Substitutions in a minibinder against a bacterial protein adenylyltransferase

The target is a bacterial protein adenylyltransferase, or possibly one domain of it. Its site spans several helices and loops, mixing nonpolar and charged side chains.

Target sequence: MYAVAVDPYCYPGSTVLRNRPGLNDQVALDRFEAVATANRFLEPMPAGRWGERHFRAVHRHIFQDVYAWAGRSRTVRIGKGGSVFCYPEHIDAELKRIFSGLRQAGNLRGFDRIGFIAGAAHLLAELNAVHAFRDGNGRAQLAFMALLAGQAGHPLDLARLDPQTFLSAMNGR

Starting binder, 82 residues in three helices: NVLLDMIQSLKKLKKQEIILGERRLRAGKDGDEQRERIKARIAALQRALAFKSGLEDFVKRSNLSYKEQIEVFEAIIEFMIF

Here is the predicted structure of the unmutated complex.
Amino acid sequence: MYAVAVDPYCYPGSTVLRNRPGLNDQVALDRFEAVATANRFLEPMPAGRWGERHFRAVHRHIFQDVYAWAGRSRTVRIGKGGSVFCYPEHIDAELKRIFSGLRQAGNLRGFDRIGFIAGAAHLLAELNAVHAFRDGNGRAQLAFMALLAGQAGHPLDLARLDPQTFLSAMNGR
Amino acid sequence: NVLLDMIQSLKKLKKQEIILGERRLRAGKDGDEQRERIKARIAALQRALAFKSGLEDFVKRSNLSYKEQIEVFEAIIEFMIF
């Protein structure tokens, strides 16, 4: 859960995010969000030119039925697990820098498997450090990465990674 | 912690896949073999979500360097490439 002092994204006196259906119960919101985002994942993701606008369009596509702010940079500071993400006033500049770098790397086309993994990992780490949205960052980042990987010739299956396999890999390091 | 958000996002994607699979079964347009594959996939996802691990607690306590974070993201992508 993200921590903020006064959060205009939440209903008064609550940690529940304001949402299009007007649900003020976290369990109800979680249930609705799971269905709404699953519906949008059934549809083709938006096409684009692999830049900041395309990345924002992916978030908007996934979350447009849940949040009025889908696709827009957050205006509050957020943190998770003791870490503080990019300050809101720097988000747009950081995204421009990140996507300029991606374009300079040819949108990762022409890399073999090892080169693609390195470039994609760098991109994910950078996007995650910025954490541009109030919520849904990981899913937008992974969905965008899946689109990018497909056009780069290294298609991904987002469902392949499971927590047990991942934890075993982390312990082996 | 950026890894915690990624782990939670991966769990949400599993829940989304379960929802999609259940809808496909309810539509009733698949043959017997495909229906059994969908059911088996849903069951596997449900087991993965029910498995309690220390992964979130480990990540919460981790003070990973930038290099270590990159290595974790490399591992995530490598597991997903098909």
């Amino acid at each position: 859960m993200y921590a903020v002092a006064v959060d205009p994204y939440c209903y008064p006196g609550s940690t529940v995010l304001r949402n299009r259906p007007g649900l003020n119960d976290q369990v109800a919101l979680d249930r609705f969000e799971a269905v709404a985002t699953a519906n949008r994942f059934l549809e083709p993701m938006p096409a684009g030119r692999w830049g900041e606008r395309h990345f924002r369009a992916v978030h908007r596509h996934i979350f447009q039925d849940v949040y009025a702010w889908a696709g827009r940079s957050r205006t509050v500071r957020i943190g998770k697990g003791g870490s503080v993400f990019c300050y809101p006033e720097h988000i747009d500049a950081e995204l421009k820098r990140i996507f300029s770098g991606l374009r300079q790397a040819g949108n990762l086309r022409g890399f073999d498997r090892i080169g693609f993994i390195a470039g994609a990992a760098h991109l994910l780490a950078e996007l995650n450090a910025v954490h541009a949205f109030r919520d849904g960052n990981g899913r937008a980042q992974l969905a965008f990465m899946a689109l990018l990987a497909g056009q780069a010739g290294h298609p991904l299956d987002l469902a392949r990674l499971d927590p047990q396999t991942f934890l075993s890999a982390m312990n082996g390091r | 912690n950026v890894l915690l958000d990624m782990i939670q996002s991966l769990k949400k994607l599993k829940k989304q896949e379960i929802i999609l699979g259940e809808r496909r079964l309810r539509a009733g347009k698949d043959g017997d073999e495909q229906r059994e594959r969908i059911k088996a996939r849903i069951a596997a996802l449900q087991r993965a979500l029910a498995f309690k691990s220390g992964l979130e607690d480990f990540v919460k306590r981790s003070n990973l360097s930038y290099k270590e974070q990159i290595e974790v993201f490399e591992a995530i992508i490598e597991f997903m490439i098909f």

All structures and binding effects described here come from computation, not experiment. Each design is compared with the baseline, the best design so far. Substituted residues belong to the binder, and their contact partners to the target.

1. F79A removes a helix 3 ring that lies against target Leu161, Thr165 and Ala169. The variant is predicted to be a far better binder than the start and becomes the baseline. Ala79 still touches Leu161 and Thr165, and its backbone hydrogen-bonds to Arg160. A small side chain probably lets the helix sit more comfortably against the target.

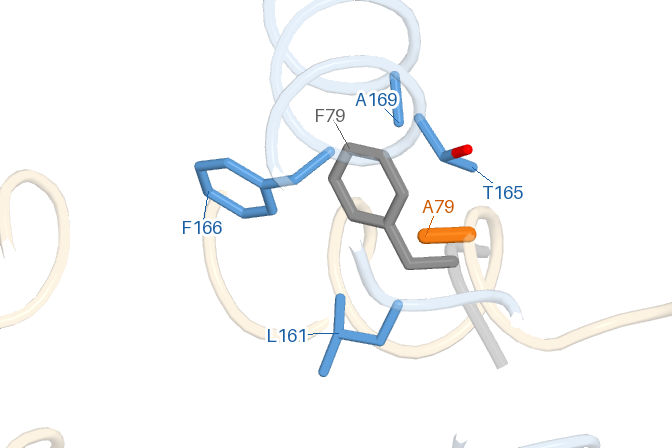
F79A beside target Leu161, Thr165, Phe166 and Ala169, with the old side chain gray, the new one orange and target residues blue. In every panel, a dashed line is a polar contact in that particular model; some don't hold up in repeat predictions, and the text doesn't count them.

2. L4Y changes a helix 1 leucine that has no stable target contact. Once it is introduced, the modelled interaction persists essentially unaltered, and the baseline stays. Tyr4 also finds no partner, which likely explains the indifference.

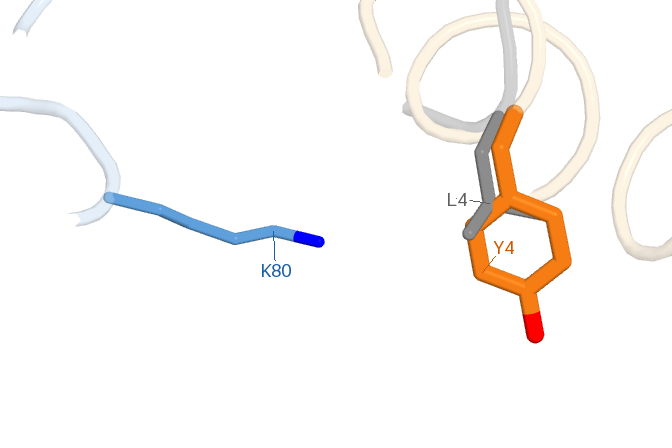
L4Y, shown with target Lys80.

3. I77V shortens a helix 3 residue nestled among target Ile117, Ala120, Ala121 and Leu124. With it, the predicted association seems to deteriorate, so Ile77 remains. Valine meets Phe116, Ile117 and Ala120 but loses Ala121 and Leu124, suggesting that it underfills this nonpolar patch.

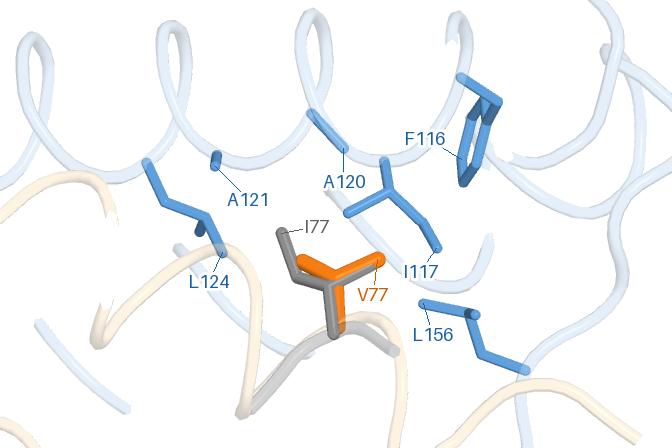
I77V among target Phe116, Ile117, Ala120, Ala121 and Leu124.

4. V2M, L13S and A79I come together. In helix 1, Val2 contacts target Phe85 and Asn128, and Leu13 contacts Phe41, Arg139 and Leu142; Ala79 adjoins Leu161 and Thr165. The combination greatly reduces predicted binding and is dropped. Met2 lies against Ala125 and Asn128, Ser13 only grazes the target, and Ile79 extends to Phe166 and Ala169. Lost nonpolar burial at 13 and renewed bulk at 79 are plausible causes, but neither is isolated.

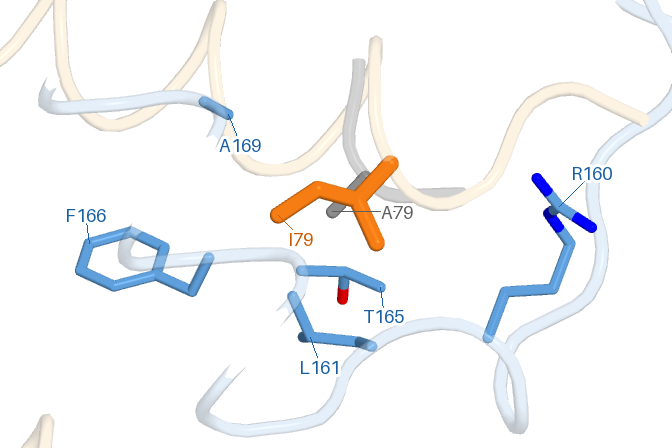
A79I beside target Arg160, Leu161, Thr165, Phe166 and Ala169.

5. N1D makes the first residue acidic, replacing an asparagine whose backbone hydrogen-bonds to target Ser83. The variant is a worse predicted binder than the baseline, and Asn1 stays. Asp1 lacks that bond and merely brushes Lys80 and Gly81, so the terminus may lose an anchor without gaining a salt bridge.

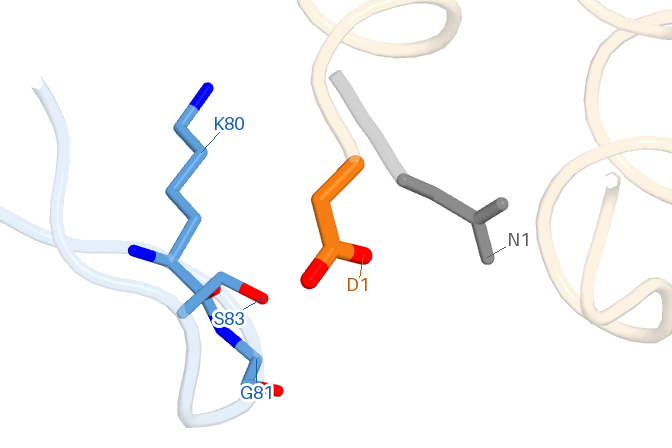
N1D near target Lys80, Gly81 and Ser83.

6. F73M replaces a helix 3 ring resting on target Ala121, Leu124, Ala125 and Asn128. Once it is introduced, the computed interaction strengthens, and Met73 is carried forward. Methionine retains only Leu124, while binder Val2 settles against Ala125 and Asn128, and binder Asp5 hydrogen-bonds to Asn128. The slimmer, flexible side chain may make room for helix 1.

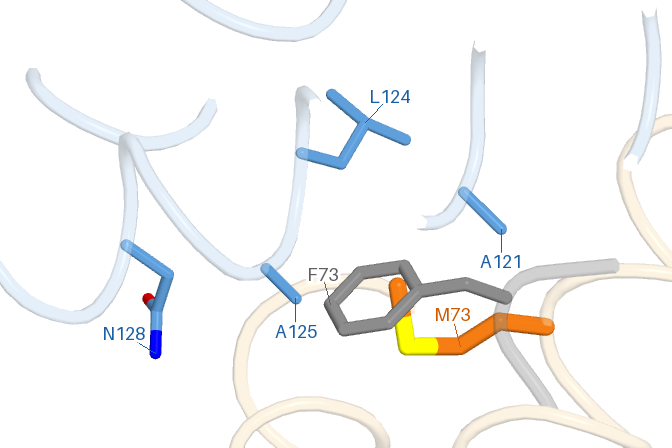
F73M beside target Ala121, Leu124, Ala125 and Asn128.

7. A75L enlarges a helix 3 residue facing target Phe166, Ala169 and Met170. The modelled association seems to hold, and Ala75 stays. Leucine keeps those partners and adds Arg173, but binder Val72 loses Phe166 and Met170, so gain and loss may cancel.

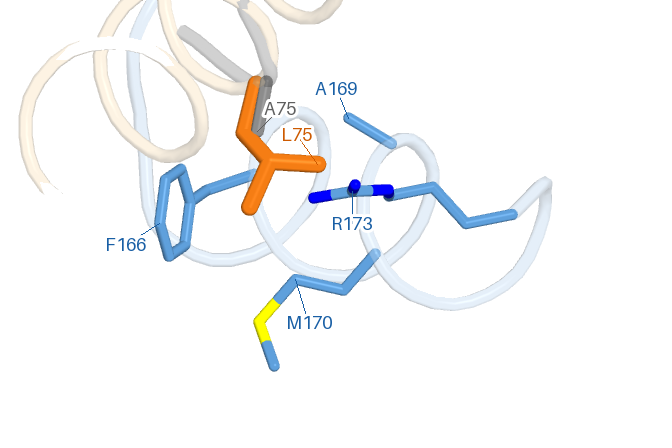
A75L beside target Phe166, Ala169, Met170 and Arg173.

8. E78L removes a helix 3 glutamate that forms salt bridges with target Arg113 and Arg173 and touches Ile117 and Ala169. It does not appreciably alter predicted binding and is not kept. Leucine lies against Arg113 and Ile117, perhaps making up for the ion pairs with nonpolar contact.

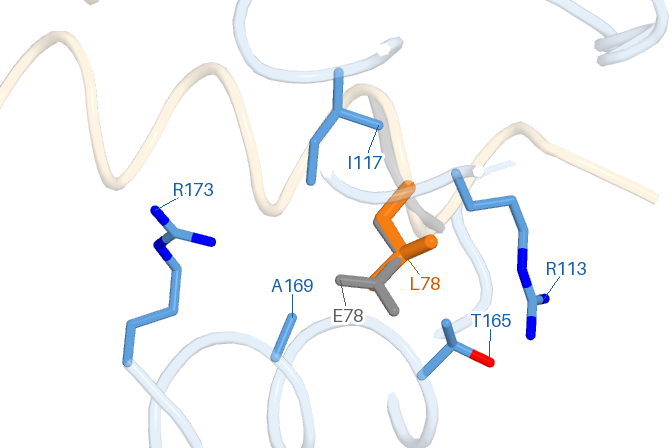
E78L with target Arg113, Ile117, Ala169 and Arg173.

9. E78W puts a large aromatic ring in place of the same salt-bridging glutamate. The variant is predicted to be about as good a binder as the baseline, which keeps Glu78. Tryptophan covers target Arg113, Ile114, Ile117 and Ala169. Here too, packing apparently compensates for charge pairing without surpassing it.

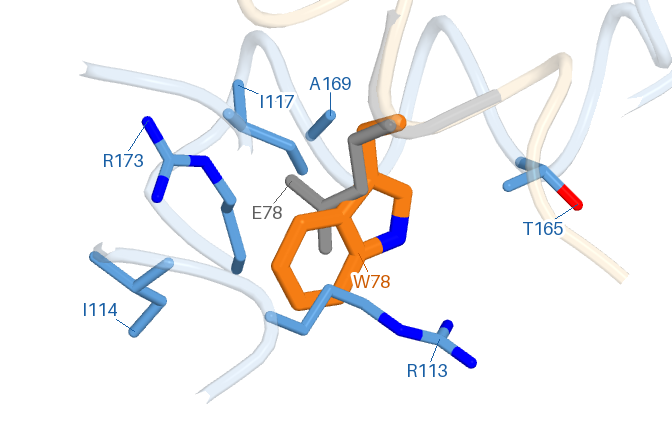
E78W with target Arg113, Ile114, Ile117, Ala169 and Arg173.

10. F51V shrinks a helix 2 residue that contacts target Leu161, Pro163 and Phe166. Once it is made, the computed interaction is much the same, and Phe51 remains. Valine scarcely reaches Leu161; the contacts do not explain why losing the ring costs so little.

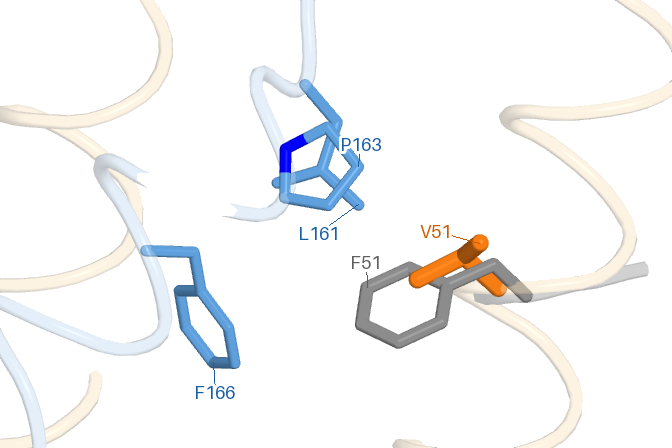
F51V near target Leu161, Pro163 and Phe166.

11. K12I, K14V and F82V are combined. In helix 1, Lys12 lies against the likewise positive target Arg139, and Lys14 hydrogen-bonds to the Ala159 backbone; terminal Phe82 runs along Pro155, Leu156 and Asp157. The predicted association seems to improve, and all three enter the baseline. Ile12 still touches Arg139, Val14 touches Ala159 without the bond, and Val82 keeps the ring's partners and the backbone bond to Pro155. Relief of charge repulsion is a plausible reason, though no single substitution can be credited.

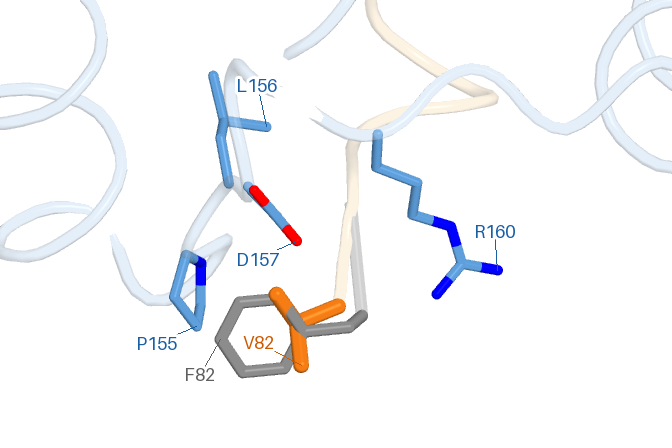
F82V along target Pro155, Leu156, Asp157 and Arg160.

12. V72Y enlarges a helix 3 residue touching target Phe166 and Met170. It leaves expected binding about unchanged, so Val72 stays. Tyrosine has the same partners, suggesting that its extra bulk adds little useful contact.

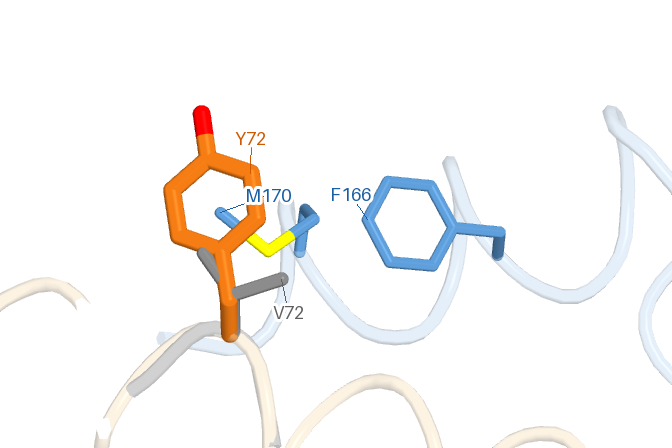
V72Y beside target Phe166 and Met170.

13. M80I introduces branching at the end of helix 3, where methionine contacts target Leu156 and Leu158 and pairs backbone to backbone with Asp157. The variant is modelled to bind about as well as the baseline and is not adopted. Isoleucine preserves these interactions and adds Leu161, so either nonpolar side chain appears to suit this loop.

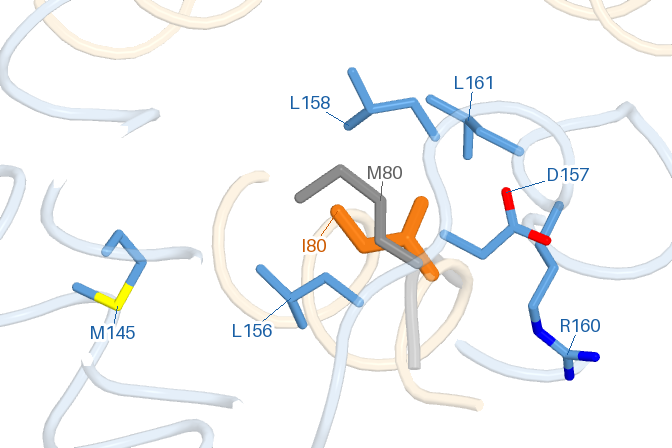
M80I beside target Leu156, Asp157, Leu158 and Leu161.

14. K52L replaces a helix 2 lysine that touches target Leu161 and hydrogen-bonds to the Ala159 backbone. Once it is introduced, the predicted interaction strengthens, and Leu52 joins the baseline. Leucine gives up the bond but keeps Leu161, which binder Ala48 now also reaches, while binder Val14 and Leu45 meet Leu158. A more continuous nonpolar face probably suits these target leucines.

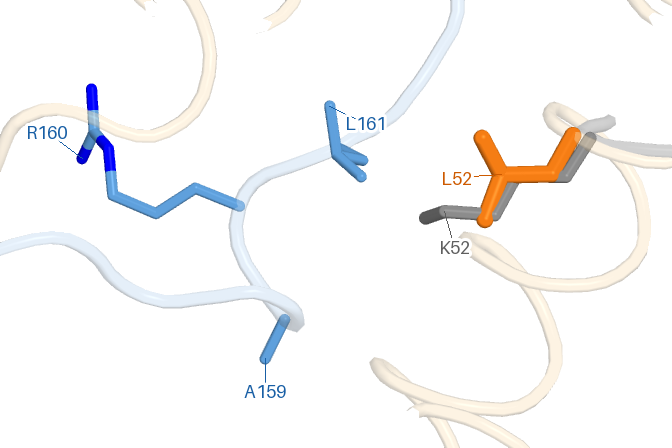
K52L beside target Ala159, Arg160 and Leu161.

15. V2P places proline at the start of helix 1, where valine touches target Ala125 and Asn128. With it, the computed association seems to hold, and Val2 stays. Pro2 keeps only Asn128, and is probably tolerated because a helix's first turn accommodates proline well.

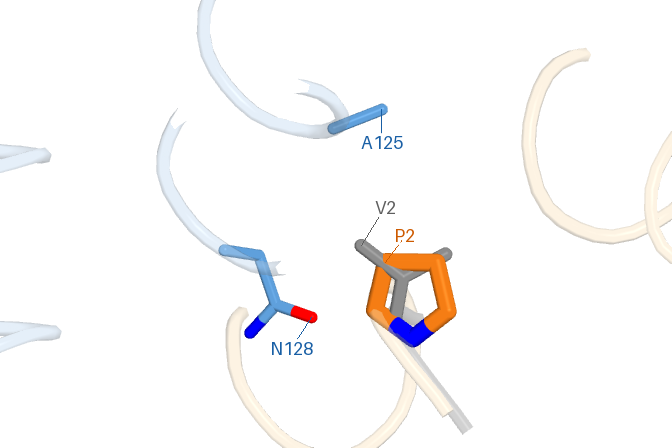
V2P near target Ala125 and Asn128.

16. V14T introduces a hydroxyl where valine rests on target Leu158. It does not noticeably alter predicted binding, and the baseline stands. Threonine makes only glancing contact with Leu158, suggesting that this contact contributes little.

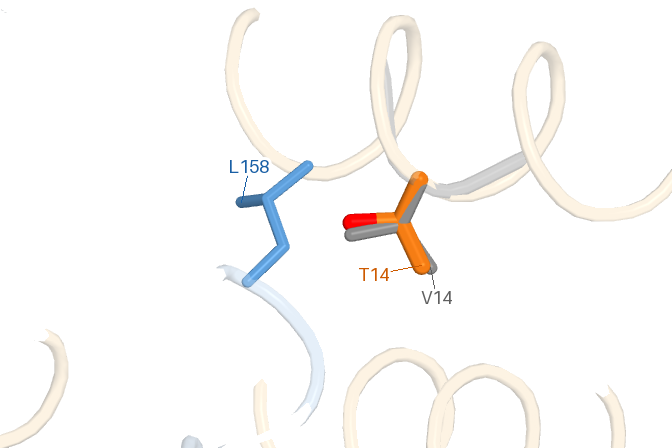
V14T near target Leu158.

The best design overall is design 14, which carries K12I, K14V, K52L, F73M, F79A and F82V. It is predicted to bind far better than the start, through a confidently modelled interface.

Final sequence: NVLLDMIQSLKILVKQEIILGERRLRAGKDGDEQRERIKARIAALQRALAFLSGLEDFVKRSNLSYKEQIEVMEAIIEAMIV

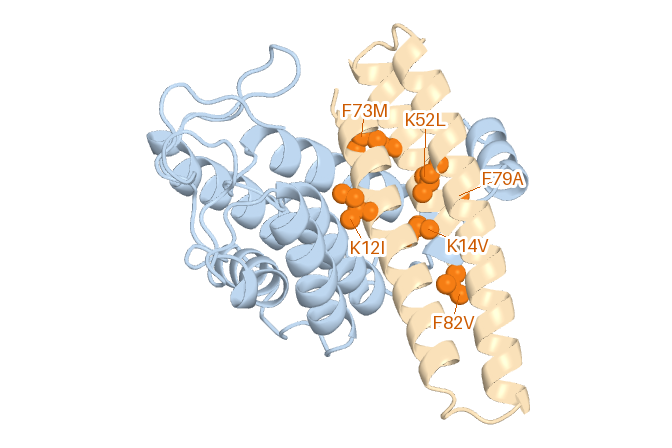
The final complex, with the target pale blue, the binder pale orange and side chains that differ from the start as orange spheres.

The predictions favor a largely nonpolar binder face with carefully matched side-chain sizes. On helix 3, they prefer a small alanine at 79 against target Thr165, isoleucine at 77 against Ile117, Ala120 and Ala121, and methionine over phenylalanine at 73. Binder positions 80 and 82 make backbone bonds to target Asp157 and Pro155 with each nonpolar side chain tried. On helix 2, leucine is preferred to lysine at 52, facing target Leu161. On helix 1, the combined substitutions tentatively support leucine at 13 and an uncharged residue at 12, beside target Arg139.

Binder positions 2, 4, 14, 51, 72, 75 and 78 tolerate the single substitutions tried without predicted gain, so extra contact alone is a poor guide. The predictions argue against bulk at 79, a shorter side chain at 77, aspartate at 1 and, less certainly, a small polar residue at 13.